# Editing a nanobody against an anti-sigma factor antagonist

The binder, a nanobody, covered a mostly helical face of an anti-sigma factor antagonist, where hydrophobic and small polar side chains lay between an arginine and a lysine. Nothing was measured: all structures and outcomes came from a predictive model.

Target: MDLDLSARDLEGVSVVAVNGEIDVYTAPRLRDRITDLVGSGTYRIVIDLEGVEFLDSTGLGVLVGGLKKVRAHNGSLQLVCTQERLLKIFRITGLAKVFAIHEDVASAVAAA

Starting binder: QVQLVESGGGVVQTGDSLMLSCTVSGHISSLDALGWFRQTPRKQREFVAAIDADVDFAIYGNSVKGRFTVSRDNAKNMVYLRMNSLKPEDTAVYFCAVASDFLAFSGRPSEVDYWGQGTQVTVSS

Predicted structure:
């Protein structure tokens, strides 16, 4: 139930680093951060998942919602993840076809 | 305005299958999620299943995972709930719901934008 979010601007892209667990208890904080970014006119977002220890279907739903929010403004939402445990979750749920998942922040920012 | 009308409820036996339908009238945004809750007389509404309006992605409540399947047909403006291996514990009024956020389905029912009237499912032992 521990989640830390930090954001930085890199080449006009907001990079949100997520550390800890994304579940029903913490997912609202991630949703609110993405909503706030979009509400303030930020439509190029990278979610860096390298520090994520746990991700469930609630967390996946937040990521899908965030992607759709930026797409409504012709933006993009890129993911950074190299953890095989999490990549398997994205593959099993079919979301590996929906999200662009990058090995590092630089690649994700370049694609945003 | 969006209106939601459920159908397909009824009385069935333990082990049976049943499919609920929800007719959606009005405009559904590609940003929305659609799904199902259920309620028994002595309990709060329980999340059952939700599906994204655009992306092929669905989530399920723990008590129904593996037995229930949510789906939708965009051409017909329909949302479905196929319920297999029904148990007496599945007896409830089932509500169709639409929200702009999956979190509504994962523990924030106050964030649901539209509710249906409900349809009764009764599973006899």
């Amino acid at each position: 139930m521990d989640l830390d979010l930090s954001a930085r601007d890199l080449e006009g892209v907001s990079v949100v680093a997520v550390n800890g667990e994304i579940d029903v208890y913490t997912a609202p904080r991630l949703r609110d951060r993405i909503t706030d970014l979009v509400g303030s006119g930020t439509y190029r977002i990278v979610i860096d998942l390298e520090g994520v220890e746990f991700l469930d279907s609630t967390g996946l739903g937040v990521l899908v919602g965030g992607l759709k929010k930026v797409r409504a403004h012709n933006g993009s939402l890129q993911l950074v993840c190299t953890q095989e445990r999490l990549l398997k979750i994205f593959r099993i749920t079919g979301l590996a076809k929906v999200f662009a998942i990058h090995e590092d922040v630089a690649s994700a920012v370049a694609a945003a | 305005q969006v209106q939601l009308v459920e159908s397909g409820g009824g009385v069935v036996q333990t082990g049976d299958s049943l499919m609920l339908s929800c007719t959606v009238s009005g405009h559904i945004s590609s940003l929305d999620a659609l799904g199902w809750f259920r309620q028994t007389p002595r309990k709060q509404r329980e999340f059952v299943a939700a599906i994204d309006a655009d992306v092929d992605f669905a989530i399920y409540g723990n008590s129904v995972k593996g037995r229930f399947t949510v789906s939708r047909d965009n051409a017909k403006n329909m949302v479905y709930l196929r319920m297999n291996s029904l148990k007496p514990e599945d007896t409830a009024v089932y509500f169709c719901a639409v929200a702009s956020d999956f979190l509504a389905f994962s523990g924030r029912p106050s964030e649901v934008d539209y509710w249906g009237q409900g349809t009764q499912v009764t599973v006899s032992s």

Numbering ran sequentially along each chain, without an antibody scheme. Each design was built on and compared with the running best, initially the starting binder.

## Design 1

With lysine in place of Glu111, the binder was predicted to grip the target less tightly. The CDR3 glutamate had formed a salt bridge with target Arg31, whereas lysine made no lasting contact. Reversing the charge probably cost a useful attraction, and the edit was dropped.

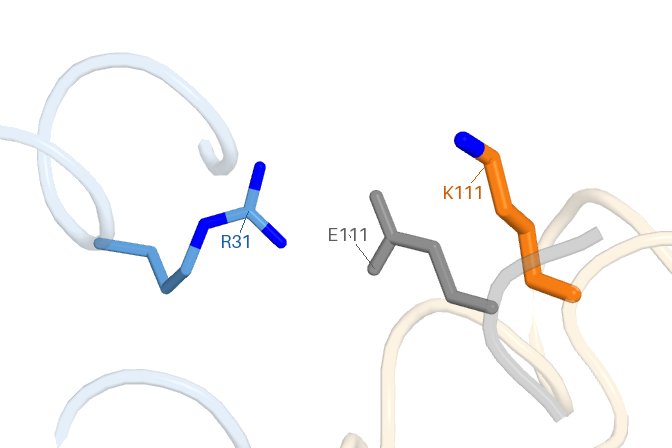
Lysine in place of Glu111 near target Arg31, with the old side chain gray, the new one orange and the target blue. In every panel, a dashed line is a polar contact in that particular model; some don't hold up in repeat predictions, and the text doesn't count them.

## Design 2

In silico, tryptophan in place of Phe102 and alanine in place of Leu103 lowered affinity. Tryptophan rested on target Gly61, as phenylalanine had. Leucine had covered target Ala27, Pro28, Arg31 and Val62, a patch that alanine no longer held. Lost hydrophobic packing was a plausible cause, though neither edit was tested alone. Neither was kept.

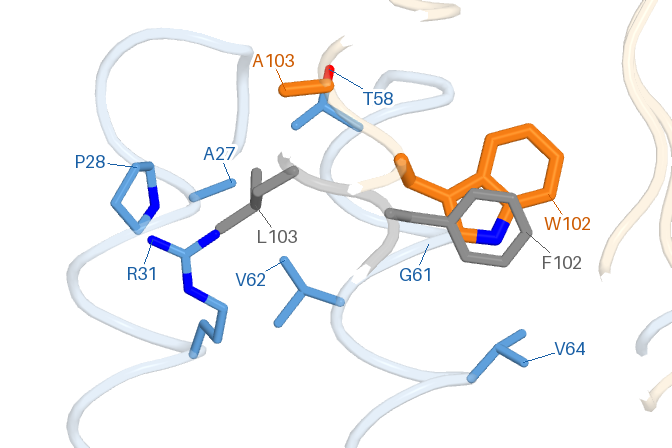
Tryptophan in place of Phe102 and alanine in place of Leu103, with target Pro28, Arg31, Gly61 and Val62.

## Design 3

For threonine in place of Ala53 and alanine in place of Leu103, the predicted change in binding was a large decrease. The CDR2 threonine gained a hydrogen bond to target Lys68, while binder Ser30 and Leu31 lost theirs. Alanine only grazed target Arg31, again suggesting an underfilled patch. Both edits were discarded.

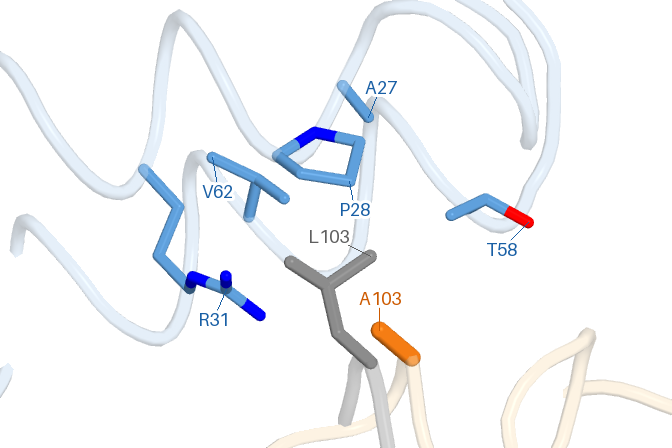
Alanine in place of Leu103, with target Ala27, Pro28, Arg31 and Val62.

## Design 4

The form with isoleucine in place of Val55, glycine in place of Leu103 and asparagine in place of Ser106 was predicted to hold less tightly. Isoleucine preserved the contacts with target Val64 and Val98. Glycine gave up leucine's packing, and asparagine hydrogen-bonded to target Thr58 without nestling against it. The looser CDR3 fit may have been responsible, and the running best stood.

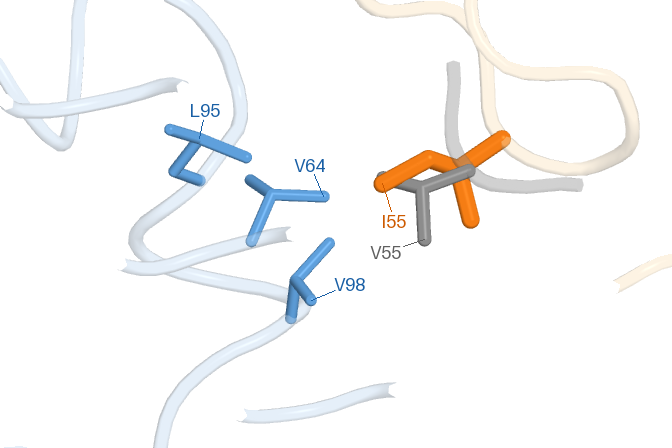
Isoleucine in place of Val55, with target Val64, Leu95 and Val98.

## Design 5

Isoleucine in place of Val55 and tyrosine in place of Phe57 raised the computed affinity. Isoleucine reached target Lys68 as well as Val64 and Val98. Tyrosine retained the ring's contacts with target Leu60, Gly61, Val64 and Leu95, added Thr93, and hydrogen-bonded to the backbone of target Ser57. Both edits seemed to extend an existing hydrophobic fit, and together they formed the new running best.

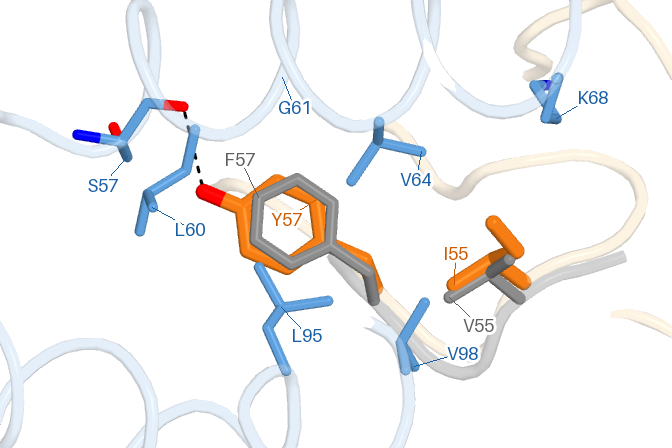
Tyrosine in place of Phe57 and isoleucine in place of Val55, with target Ser57, Leu60, Val64 and Val98.

## Design 6

Asparagine in place of Asp32, serine in place of Ala99 and glutamate in place of Arg108 brought a large predicted decrease in binding. Asparagine still hydrogen-bonded to target Lys68 but carried no charge to attract it. Position 99 stayed clear of the target. Glutamate ended the close approach of like charges at target Arg31, yet formed no salt bridge and lost arginine's packing on target Pro28. Either loss could have mattered, and the set was dropped.

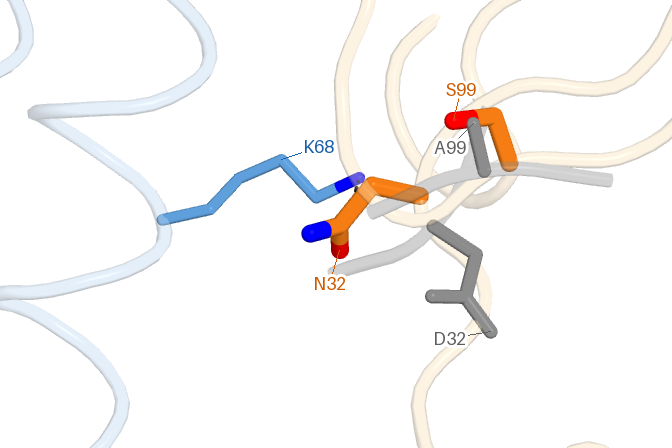
Asparagine in place of Asp32 and serine in place of Ala99, with target Lys68.

## Design 7

With threonine in place of Ser30, tyrosine in place of Leu103 and glycine in place of Ser106, the modelled grip was far weaker. No reliable pose emerged, so the new contacts were unknown. Tyrosine may have been too bulky for leucine's site, and glycine lacked the hydroxyl that could bond to target Thr58. The running best was unchanged.

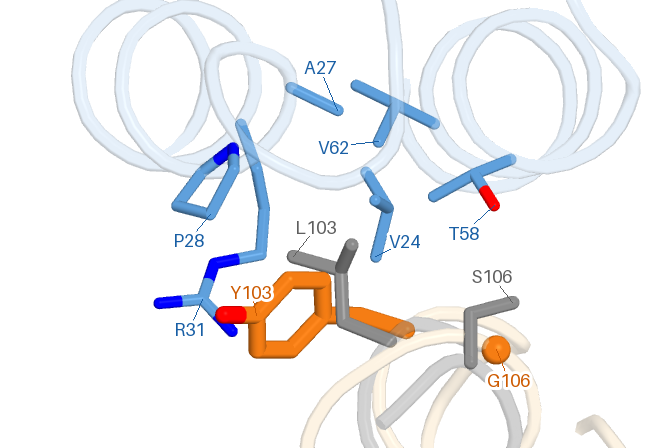
Tyrosine in place of Leu103 and glycine in place of Ser106, with target Pro28, Arg31, Thr58 and Val62.

## Design 8

In silico, aspartate in place of Ser30, glutamine in place of Leu103 and leucine in place of Ser106 sharply lowered affinity. The binder's placement was again uncertain. Making position 103 polar and position 106 hydrophobic plausibly mismatched both with their former target partners. None of the edits was retained.

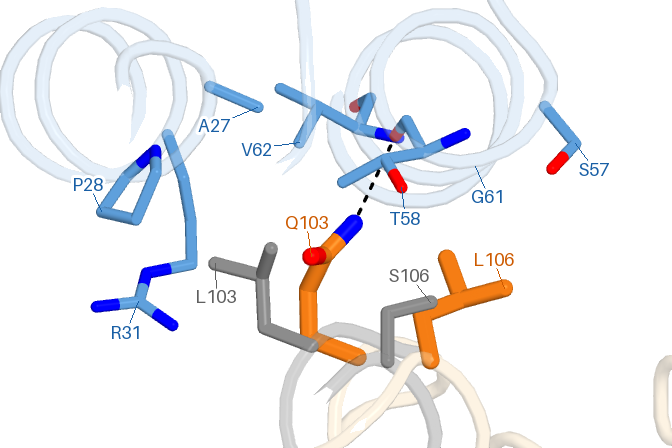
Glutamine in place of Leu103 and leucine in place of Ser106, with target Pro28, Arg31, Thr58 and Val62.

## Design 9

For glutamine in place of Asp54 and phenylalanine in place of Ile59, predicted binding decreased. Glutamine hydrogen-bonded to target Lys68, which aspartate had only brushed, while binder Ser30 and Leu31 let go of that lysine. Phenylalanine lay against target Ser57, as isoleucine had. Removing a negative charge near the lysine may have hurt, but the contacts gave no clear explanation. Both edits were set aside.

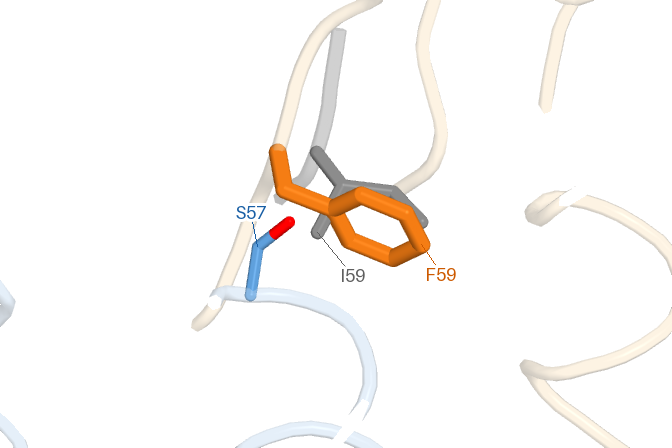
Phenylalanine in place of Ile59, with target Ser57.

## Design 10

The form with asparagine in place of Asp32, phenylalanine in place of Tyr57 and alanine in place of Leu103 was expected to grip far less tightly. Asparagine hydrogen-bonded to target Lys68, but the CDR1 backbone no longer did. Phenylalanine lost the bond to target Ser57 and the contact with Thr93, while alanine scarcely reached target Arg31. The losses probably added up, and the design was discarded.

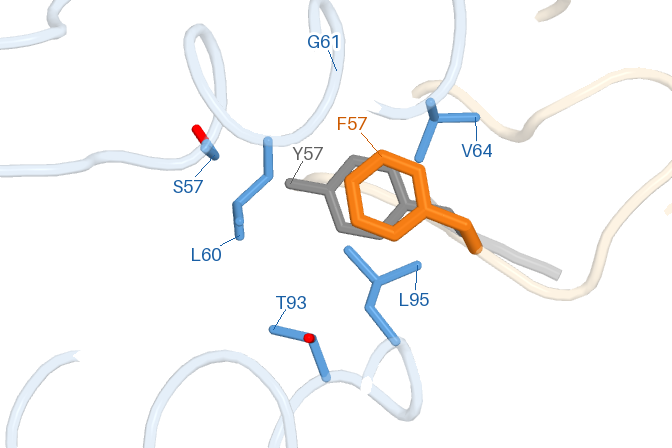
Phenylalanine in place of Tyr57, with target Ser57, Leu60, Thr93 and Leu95.

## Design 11

Threonine in place of Ser106 raised the computed affinity. Like serine, it hydrogen-bonded to and packed against target Thr58, which binder Leu103 now touched too. The added methyl group probably made the fit snugger while preserving the hydroxyl. This became the running best.

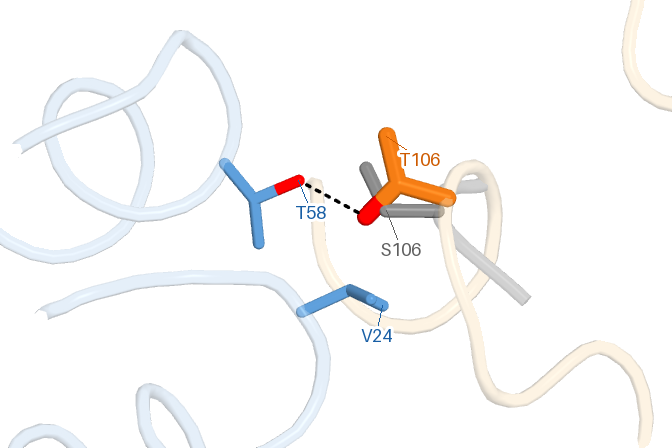
Threonine in place of Ser106, with target Val24 and Thr58.

## Design 12

Phenylalanine in place of Leu31, glutamate in place of Asp52 and arginine in place of Tyr57 produced a large predicted fall in binding. The model found no dependable pose. Arginine may have been ill suited to the ring's site by target Leu60 and Leu95, although the other edits both altered partners of target Lys68. All were dropped.

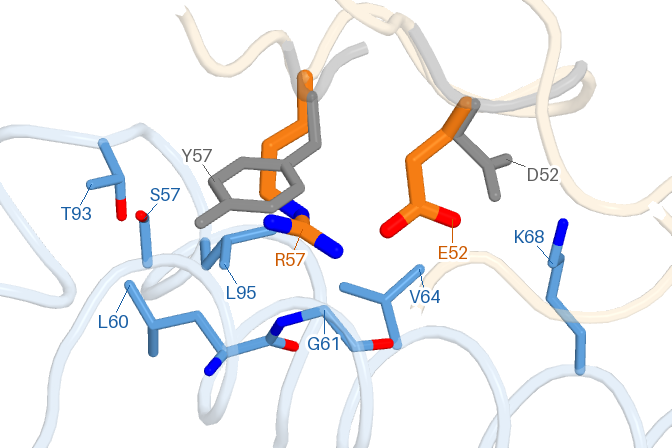
Arginine in place of Tyr57 and glutamate in place of Asp52, overlaid on the earlier pose, with target Leu60, Lys68 and Leu95.

## Design 13

With alanine in place of Leu31, isoleucine in place of Asp32 and leucine in place of Gly107, the predicted grip weakened. Positions 31 and 32 lost their backbone hydrogen bonds to target Lys68, and isoleucine offered it no charge. Leucine reached target Pro28, but binder Leu103 and Thr106 stopped packing on target Thr58, perhaps because the extra bulk shifted CDR3. The running best stood.

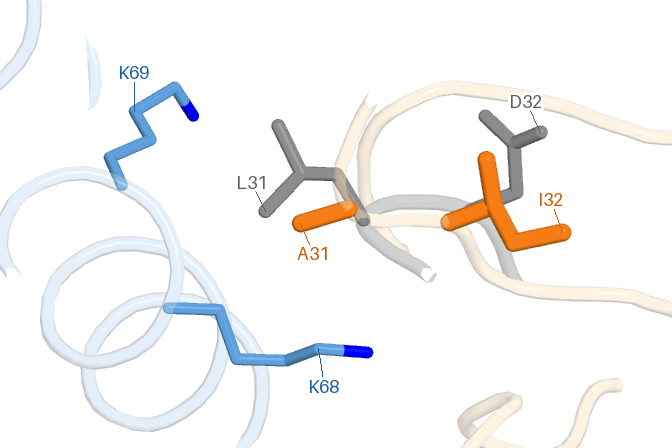
Alanine in place of Leu31 and isoleucine in place of Asp32, with target Lys68 and Lys69.

## Design 14

In silico, valine in place of Ala33, threonine in place of Ala53 and alanine in place of Gly107 raised affinity. Much as before, position 33 had no stable target contact, 53 skimmed target Lys68 and 107 skimmed target Val24. Binder Tyr57 regained a contact with target Val64 that had lapsed, but the contacts otherwise left the gain unexplained. All three edits were carried forward.

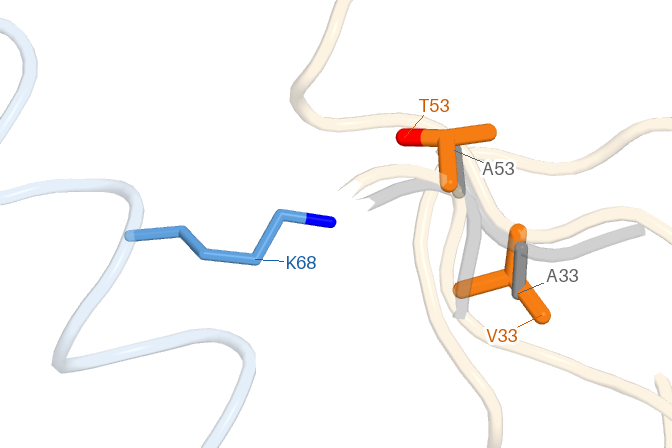
Threonine in place of Ala53 and valine in place of Ala33, with target Lys68.

## Design 15

For glycine in place of Ala104, lysine in place of Arg108 and alanine in place of Asp113, predicted binding increased. Lysine, like arginine, lay on target Pro28 near the like-charged Arg31, and the other positions stayed off the target. At target Lys68, binder Ser30 and Leu31 lost contact, while Asp32 gained a salt bridge and Thr53 a hydrogen bond. That rearrangement may have helped, though no single edit could be credited. This became the running best.

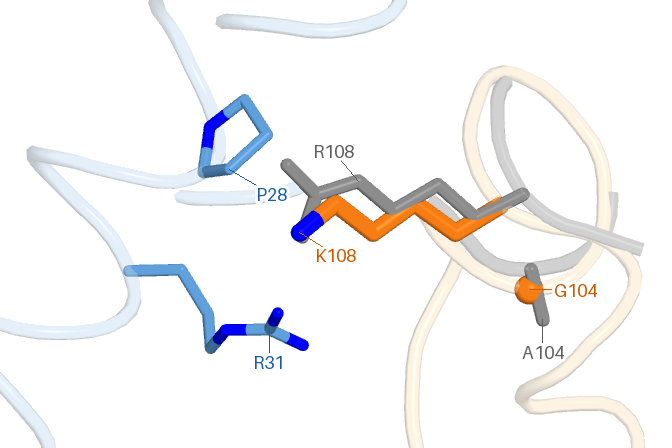
Lysine in place of Arg108 and glycine in place of Ala104, with target Pro28 and Arg31.

## Design 16

The form with glutamate in place of Asp54, arginine in place of Tyr57 and arginine in place of Thr106 was predicted to hold far less tightly. No trustworthy pose was obtained. The original residues had engaged target Lys68, the hydrophobic patch around Leu60, and Thr58, respectively. Long, charged arginines probably fitted the latter two sites poorly, and the edits were dropped.

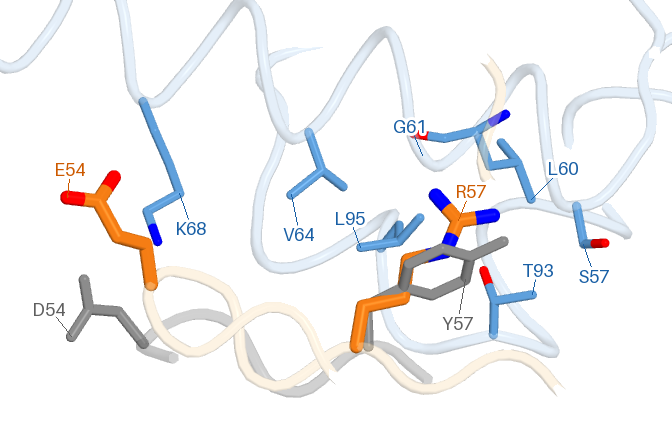
Arginine in place of Tyr57 and glutamate in place of Asp54, overlaid on the earlier pose, with target Leu60, Lys68 and Leu95.

## The overall best and the target's preferences

Design 15 was the best overall, with a confidently modelled interface and far stronger predicted binding than the starting binder.

Final binder: QVQLVESGGGVVQTGDSLMLSCTVSGHISSLDVLGWFRQTPRKQREFVAAIDTDIDYAIYGNSVKGRFTVSRDNAKNMVYLRMNSLKPEDTAVYFCAVASDFLGFTAKPSEVAYWGQGTQVTVSS

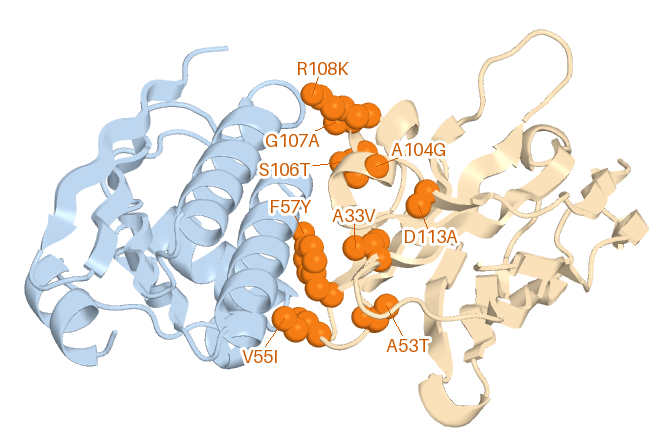
The final complex, with the target pale blue, the binder pale orange and side chains that differed from the start as orange spheres.

The predictions favored acidic partners for the target's flanking charges: binder Asp101 and Glu111 for Arg31, and Asp32, Asp52 and Asp54 for Lys68. The backbone bonds from binder Ser30 and Leu31 appeared dispensable.

Between those charges, the predictions favored close hydrophobic packing with well-placed hydroxyls. Binder Ile55 covered target Val64 and Val98, and Tyr57 lay across target Leu60 and Leu95 while bonding to the target backbone. Binder Leu103 filled the patch at target Pro28 and Val62, and Thr106 suited target Thr58.

The changes to avoid were a positive charge at binder position 111 and, less certainly because they came only in combinations, replacing Leu103, neutralizing Asp32 or Asp54, putting arginine at 57, or removing the hydroxyl at 106.